Side-chain replacements in a nanobody against a Thermosipho DUF2922 protein

The target was a DUF2922 domain-containing protein from Thermosipho.

Target sequence: MKRLALVFRNQTDGKSLRINIPEPPENINQETLKTDAQALIDNGLVPQVYVFDEARIVETNTNVLLDLIK

Starting nanobody, numbered sequentially along the chain: QVQLQESGGGLVQAGGSLRLSCTTSGFTIPPVGISWFRQAPGEEREFVGAISRRSGKTYYADSVKGRFTISRDNAKNTFYLQMNSLKTEDTAVYYCAAKILSLGSIDNQQIYYYWGQGTQVTVSS

Here is the predicted structure of the unmutated complex.
């Protein structure tokens, strides 16, 4: 399962804030990332004290190490 | 302070028509589009349709295609859902929602952060 995390950094105290976008497209334009991140700030979903820091693809995989009942 | 407010809901007989309005205010950067969702009692919220702000292109769920039309009035910052040939299964609370991200699927309610309070539509047989 893949999610796109937009990560913002509070320039005063260093704390981070993340906005997750489910099911990201296979190819993501960097300018689209910057534009969407800024829209979150400009419309008040991310407070103005934060700046866009990075974008991450987060993928979760589960490996079953033991299965006693099949 | 972003606000969306729906209006125009009510009671209507099957086969009738109703027009909902969604008035928007408070956006610093205009949303990329406005969508309508609906929720019937005991059911999950479902996508009805959307309109892209820039292109004016509309999108509809299969269940409403040909019966519902979305439009906008730029002068009033208002979006409309014209519902024709109404059926009892169209009974629901109707919500408008704003999409501010270019990313994310237009029918995925998880990427809509701004919602109206909803307006009730009841279609009687």
């Amino acid at each position: 399962m893949k999610r796109l995390a937009l990560v913002f950094r509070n320039q005063t105290d260093g704390k981070s804030l993340r906005i997750n976008i489910p099911e990201p497209p296979e190819n993501i334009n960097q300018e689209t990332l910057k534009t969407d991140a800024q829209a979150l700030i400009d419309n008040g979903l991310v407070p103005q004290v934060y700046v866009f820091d990075e974008a991450r693809i987060v993928e979760t995989n589960t490996n079953v190490l033991l299965d006693l009942i099949k | 302070q972003v606000q969306l407010q729906e209006s125009g809901g009510g009671l209507v007989q099957a086969g009738g028509s109703l027009r909902l309005s969604c008035t928007t205010s408070g956006f610093t950067i205009p949303p990329v589009g406005i969508s309508w969702f609906r929720q019937a009692p005991g059911e999950e919220r479902e996508f009805v349709g959307a309109i892209s702000r820039r292109s004016g292109k509309t999108y509809y769920a299969d269940s409403v295609k040909g019966r519902f039309t979305i439009s906008r009035d730029n002068a009033k910052n208002t979006f409309y859902l014209q519902m024709n040939s109404l059926k009892t299964e169209d009974t629901a609370v109707y919500y408008c929602a704003a999409k501010i991200l270019s990313l994310g699927s237009i029918d995925n309610q998880q990427i809509y952060y701004y919602w109206g309070q909803g307006t009730q539509v009841t279609v009687s047989s």

Nothing here was measured experimentally; all structures and binding effects were computed predictions.

1. The L101H/L103T variant was one to drop, with far worse predicted binding. In the starting design, the binder's CDR3 residue L101 lay against target I21, D36 and L40, while L103 touched target I21, P25, I28, T32 and D36. The variant could not be placed reliably on the target. Two polar side chains probably suited this largely hydrophobic surface poorly, and the starting design remained the parent.

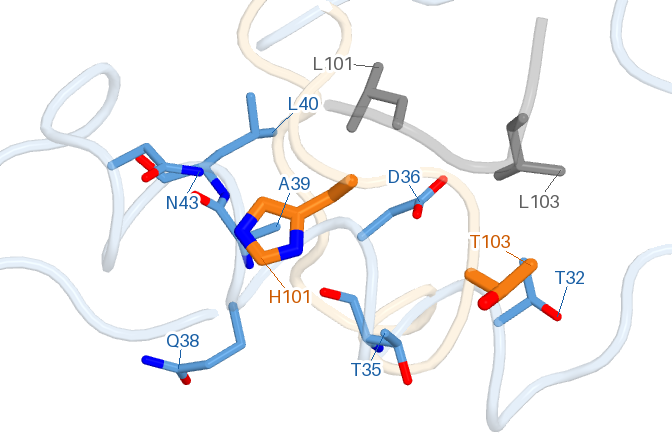
L101H/L103T laid onto the parent's pose near target T32, D36 and L40, with old side chains gray, new ones orange and target residues blue. Here and below, any dashes link polar atoms that lie close in one sampled model; the text follows the consensus of the predictions, so the two can differ.

2. Grafting I29N/S105R onto the parent improved its predicted grip. Binder S105 had no steady contact, whereas R105 reached target E23 and formed a salt bridge. In CDR1, N29 hydrogen-bonded to target D42, replacing I29's packing there and its backbone hydrogen bond to target N43. Binder I100 also gained contact with target N43. The charge pair was a plausible contributor, though neither replacement was tested alone. This variant became the parent.

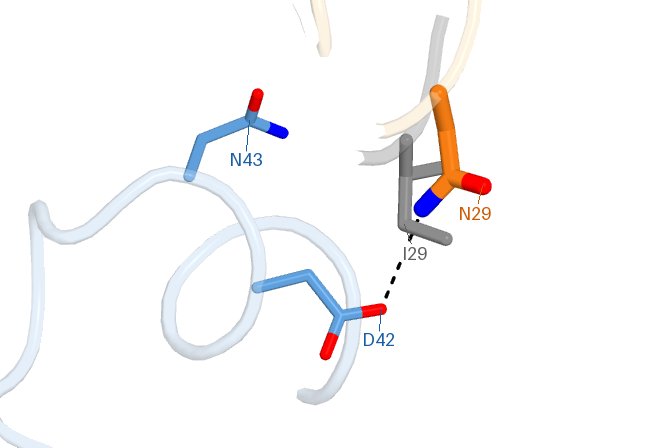
I29N beside target D42 and N43.

3. R105T/Y114M, applied to the new parent, yielded a looser binder in the prediction and was discarded. The short, neutral T105 only grazed target E23, so the salt bridge was gone. M114 still lay against target N43 and L45 but lacked the tyrosine's hydrogen bond to the N43 backbone. Contacts at binder N29 and I100 also shifted. Losing either polar interaction could have accounted for the decline.

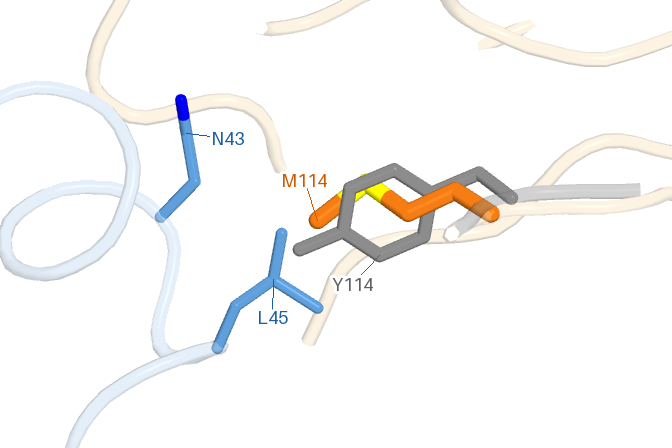
Y114M with target N43 and L45.

4. Once T28K/I100R was made, the binder was expected to grip far more loosely than the parent. T28 had hydrogen-bonded to the backbone of target D42, and I100 had rested on target L40, N43 and L45. No dependable binding mode emerged. A charged arginine against two leucines seemed a likely problem, but the lysine could have contributed too. Neither was kept.

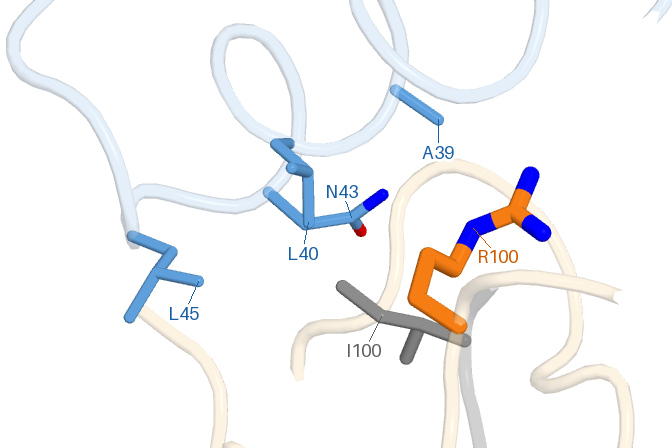
I100R among target A39, L40, N43 and L45.

5. What S102N/Y113L did, basically, was reduce predicted binding, so the parent stayed. N102 kept the serine's hydrogen bonds to target D36, and L113 still touched target L45, so the contacts at the replaced positions did not explain the result. The losses appeared elsewhere: binder T28 stopped packing against target D42, binder N29 lost its hydrogen bond to that residue, and binder I100 left target L40.

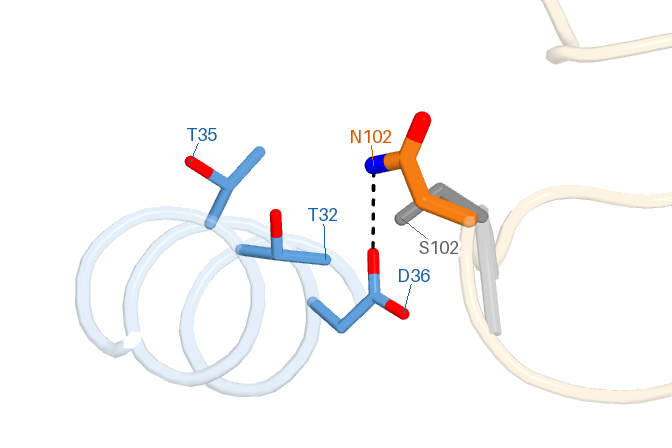
S102N next to target T32, T35 and D36.

6. Predicted binding under S102P/Y113F was severely impaired, and the pair was rejected. In the parent, S102 had hydrogen-bonded to target D36 through both backbone and side chain, and Y113 had touched target L45. The variant had no trustworthy pose. Proline lacks a backbone NH and restricts loop shape, so it may have disrupted the approach to D36, although the tyrosine hydroxyl was removed at the same time.

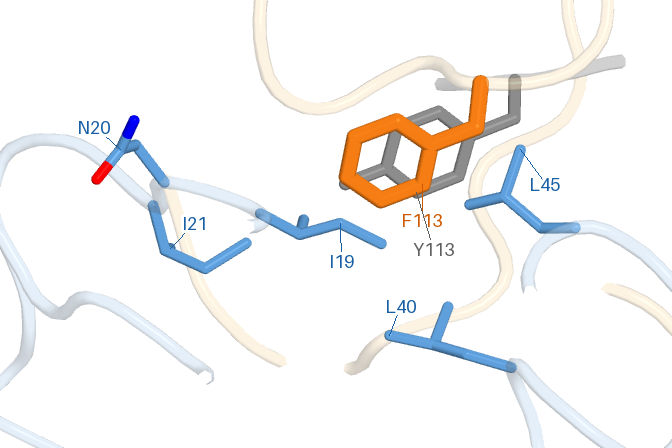
Y113F near target I19, I21, L40 and L45.

7. The L101G/Y114T variant was modelled to bind far worse and was dropped. Glycine removed the whole side chain that had met target I21, D36 and L40. Threonine replaced the large ring that had covered target N43 and L45. With no credible complex to inspect, the simplest inference was that too much nonpolar surface had gone, perhaps with added flexibility in CDR3.

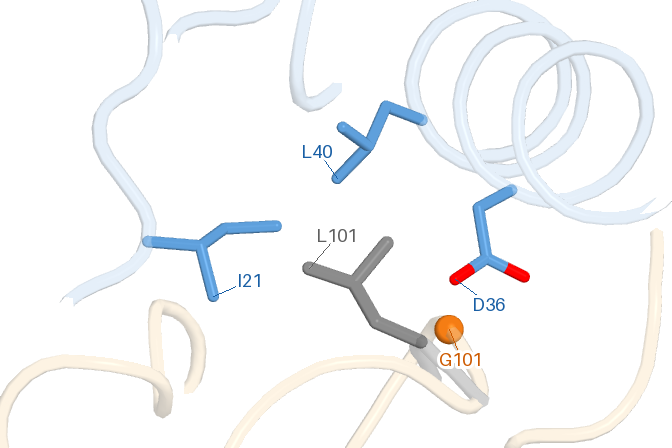
L101G facing target I21, D36 and L40.

8. Grafting F27V/K57S onto the parent improved its computed grip, and both replacements were carried forward. F27 in CDR1 had only brushed target N43, and V27 made no steady contact. Neither lysine nor serine at CDR2 position 57 engaged the target steadily. Binder T28 even lost its contacts with target D42, as did binder I100 with target L40. The contacts did not explain this gain.

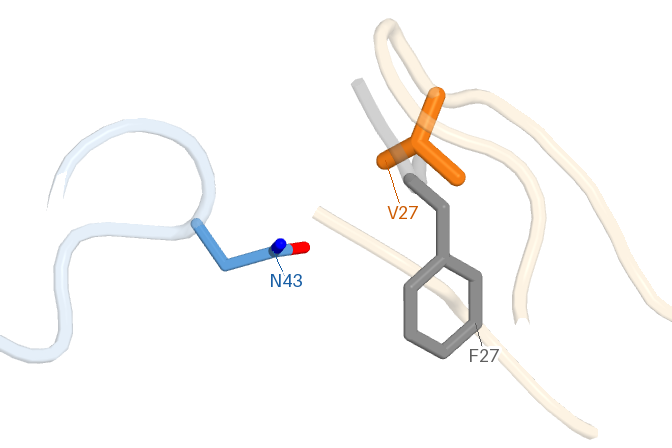
F27V shown with target N43.

9. T28V/S102K yielded a far looser predicted binder and was set aside. In this parent, T28 no longer had a steady contact, while S102 held a backbone hydrogen bond to target D36. That made the lysine the likelier culprit, though the variant's placement was too uncertain to confirm it. A nearby target aspartate was evidently no guarantee that adding a positive charge would help.

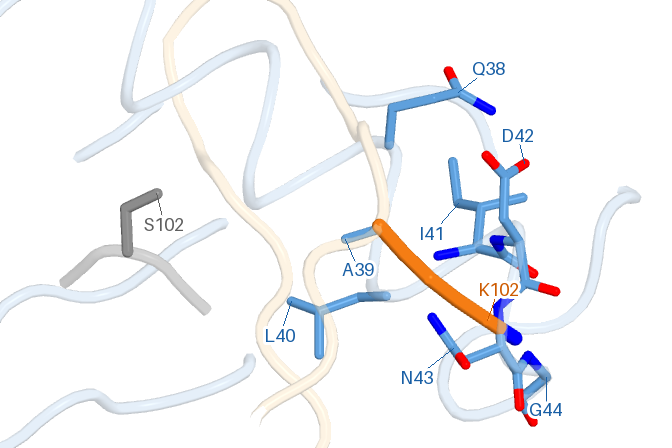
S102K laid onto the parent's pose, with target A39, L40, D42 and N43.

10. Once N29H/Y113L was made, the binder was predicted to hold the target far more loosely, and the parent was retained. N29 had only skimmed target D42 and N43, whereas Y113 had rested against target L40 and L45. The new contacts could not be assigned. Both variants carrying Y113L had now fared worse, suggesting that leucine was a poor substitute for the broad aromatic ring, although each included a second replacement.

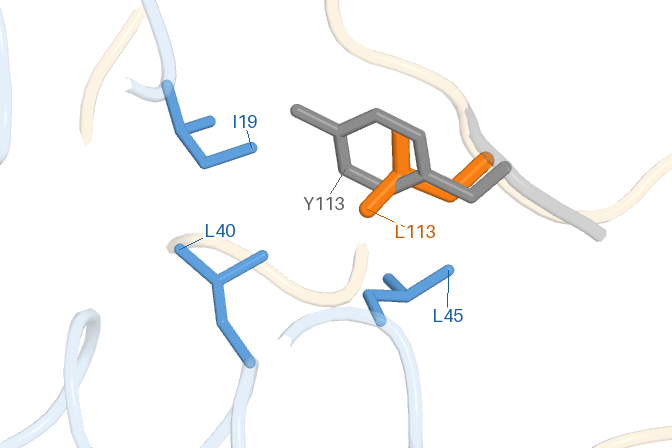
Y113L alongside target I19, L40 and L45.

11. What L101S/Y113V did was sharply reduce computed binding, so it went no further. Binder L101 and Y113 had shared target L40, with the leucine also reaching target I21 and D36 and the tyrosine reaching target L45. No convincing pose remained. Shrinking both side chains, and making one polar, probably left this hydrophobic patch poorly covered.

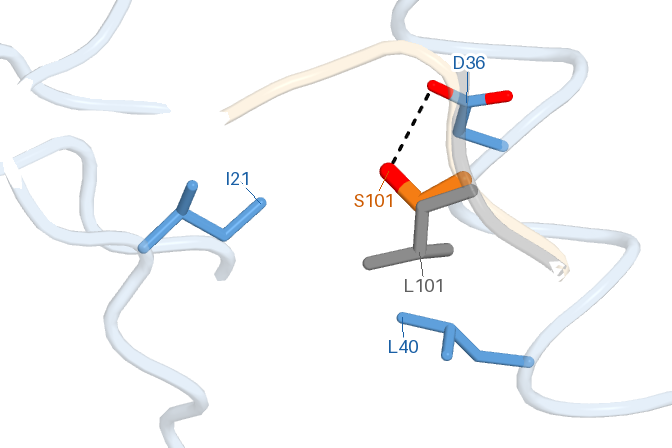
L101S with target I21, D36 and L40.

12. Predicted binding under N29I/S102L was improved, and this variant became the parent. L102 kept the backbone hydrogen bond to target D36 and added packing along the target helix at T32, T35 and D36. The restored I29 settled against target D42, and binder Q110 gained contact with target P22. Leucine plausibly suited the threonines' methyl groups, though the credit could not be divided between the two replacements.

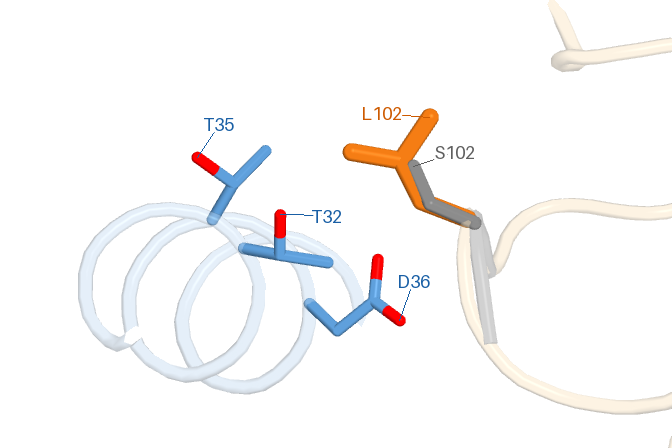
S102L beside target T32, T35 and D36.

13. The L101H/L103K variant was a drop, with far weaker binding expected. The parent's two leucines had shared target I21 and D36, with L101 extending to target L40 and L103 to target P25, I28 and T32. The variant found no reliable orientation. As with L101H/L103T, polar or charged groups probably paid a price for shedding water against this surface.

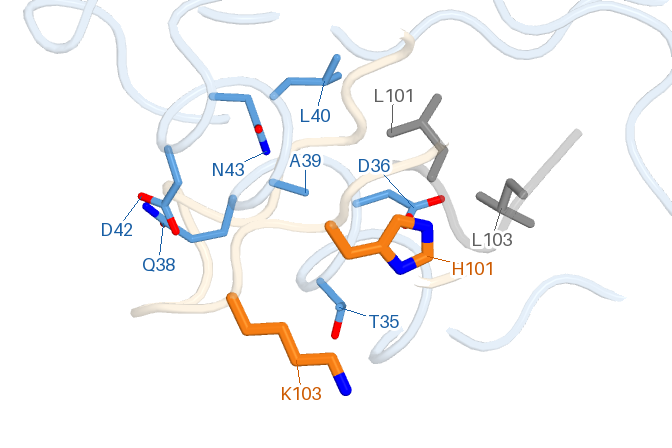
L101H/L103K laid onto the parent's pose, near target T35, D36, A39 and L40.

14. Grafting L101R/N108Q onto the parent greatly loosened its modelled grip, and neither replacement was kept. N108 had made only glancing contact with target P22 and E23, and glutamine was a conservative substitute. Suspicion therefore fell mainly on putting arginine where leucine had met target I21 and L40, although there was no dependable structure to check. Every variant replacing L101 had fared far worse.

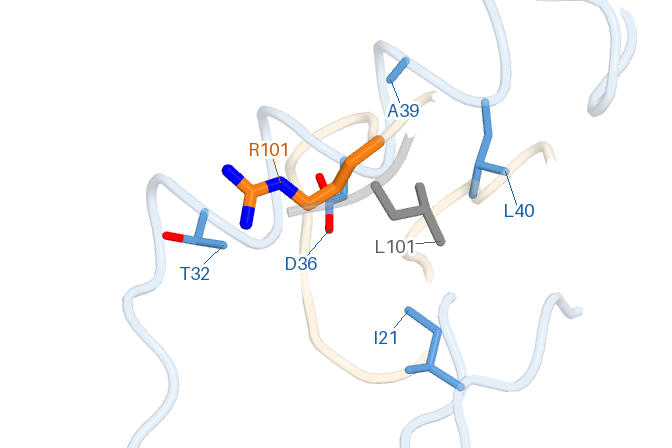
L101R laid onto the parent's pose, with target I21, D36, A39 and L40.

15. L102W/N108S, applied to the parent, yielded a looser predicted binder and was discarded. W102 kept the packing and backbone hydrogen bond at target D36 but lost leucine's contacts with target T32 and T35. Its neighbour L103 also lost target I28. S108 brushed target P22 and no longer reached E23. The bulky indole may have fitted the helix less well than leucine.

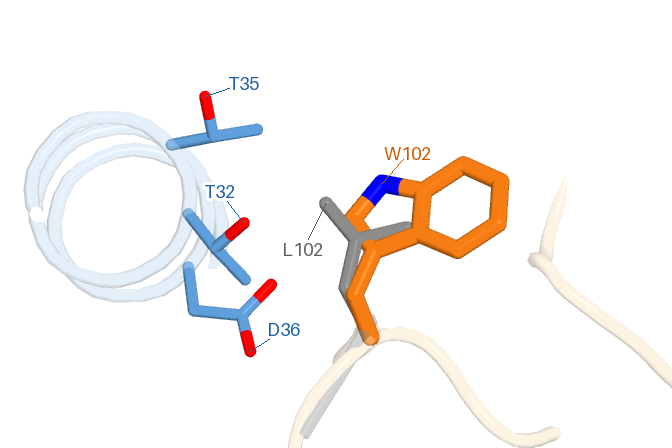
L102W next to target T32, T35 and D36.

16. Once N108S/Y113F was made, the binder was expected to grip more loosely, so the parent stood. F113 retained the tyrosine's packing against target L40 and L45, and S108 only grazed target P22. Elsewhere, binder I111 gained target I21, but binder R105 lost its salt bridge to target E23. That indirect loss may have mattered, though it could not be traced to either replacement.

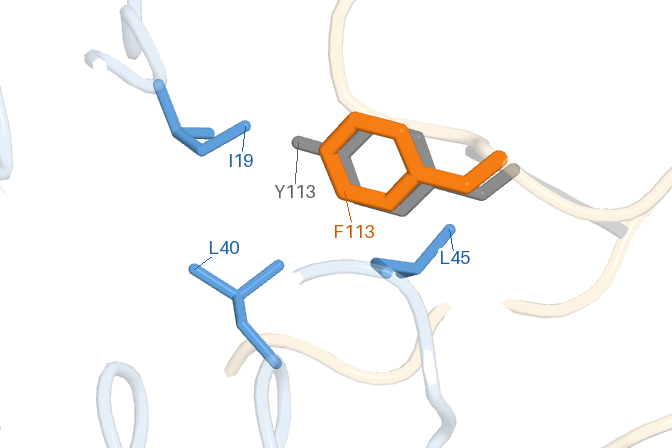
Y113F with target I19, L40 and L45.

17. Computed binding under L102R/L103T was heavily impaired, and the pair was rejected. Both leucines had made backbone hydrogen bonds to target D36, with L102 lying along the helix and L103 reaching target I21, P25 and I28. The variant could not be positioned with confidence. A long, charged residue beside a short, polar one probably failed to reproduce that packing.

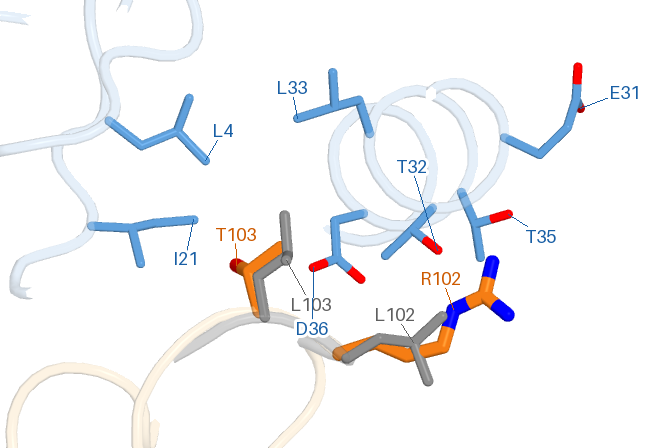
L102R/L103T laid onto the parent's pose, near target I21, T32, T35 and D36.

The best design overall was variant 12, with far better predicted binding than the start and a confidently modelled interface. It carried F27V/K57S/S102L/S105R, position 29 having returned to isoleucine.

Final sequence: QVQLQESGGGLVQAGGSLRLSCTTSGVTIPPVGISWFRQAPGEEREFVGAISRRSGSTYYADSVKGRFTISRDNAKNTFYLQMNSLKTEDTAVYYCAAKILLLGRIDNQQIYYYWGQGTQVTVSS

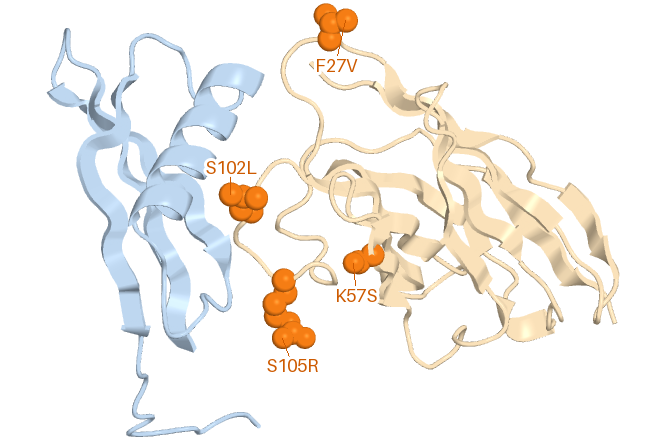
The whole final complex, with the target pale blue, the binder pale orange and the side chains that differ from the start as orange spheres.

Against this target, the predictions favored a hydrophobic CDR3 stretch covering the helix from T32 to N43 and the nearby I21. Binder L101 met target I21 and L40, L102 lay along target T32 and T35, and L103 reached target P25 and I28. The backbone at binder positions 102 and 103 supplied hydrogen bonds to target D36. Beside these leucines, the favored side chains were a nonpolar I100 and tyrosines at 113 and 114, together covering target L40, N43 and L45, with Y114 also hydrogen-bonding to the target backbone.

At the edges, the favored design paired binder R105 with target E23, placed Q110 and I111 against target P22, and rested I29 on target D42, although asparagine at 29 also appeared in improved designs. Binder V27 and S57 helped as a pair for no visible reason.

The predictions disfavored variants with charged residues at binder positions 100 to 103, small or polar residues at 101 or 103, proline, asparagine or tryptophan at 102, or either tyrosine replaced. Because every variant changed two positions, the repeated patterns, especially keeping L101 and L103, deserved more weight than any single comparison.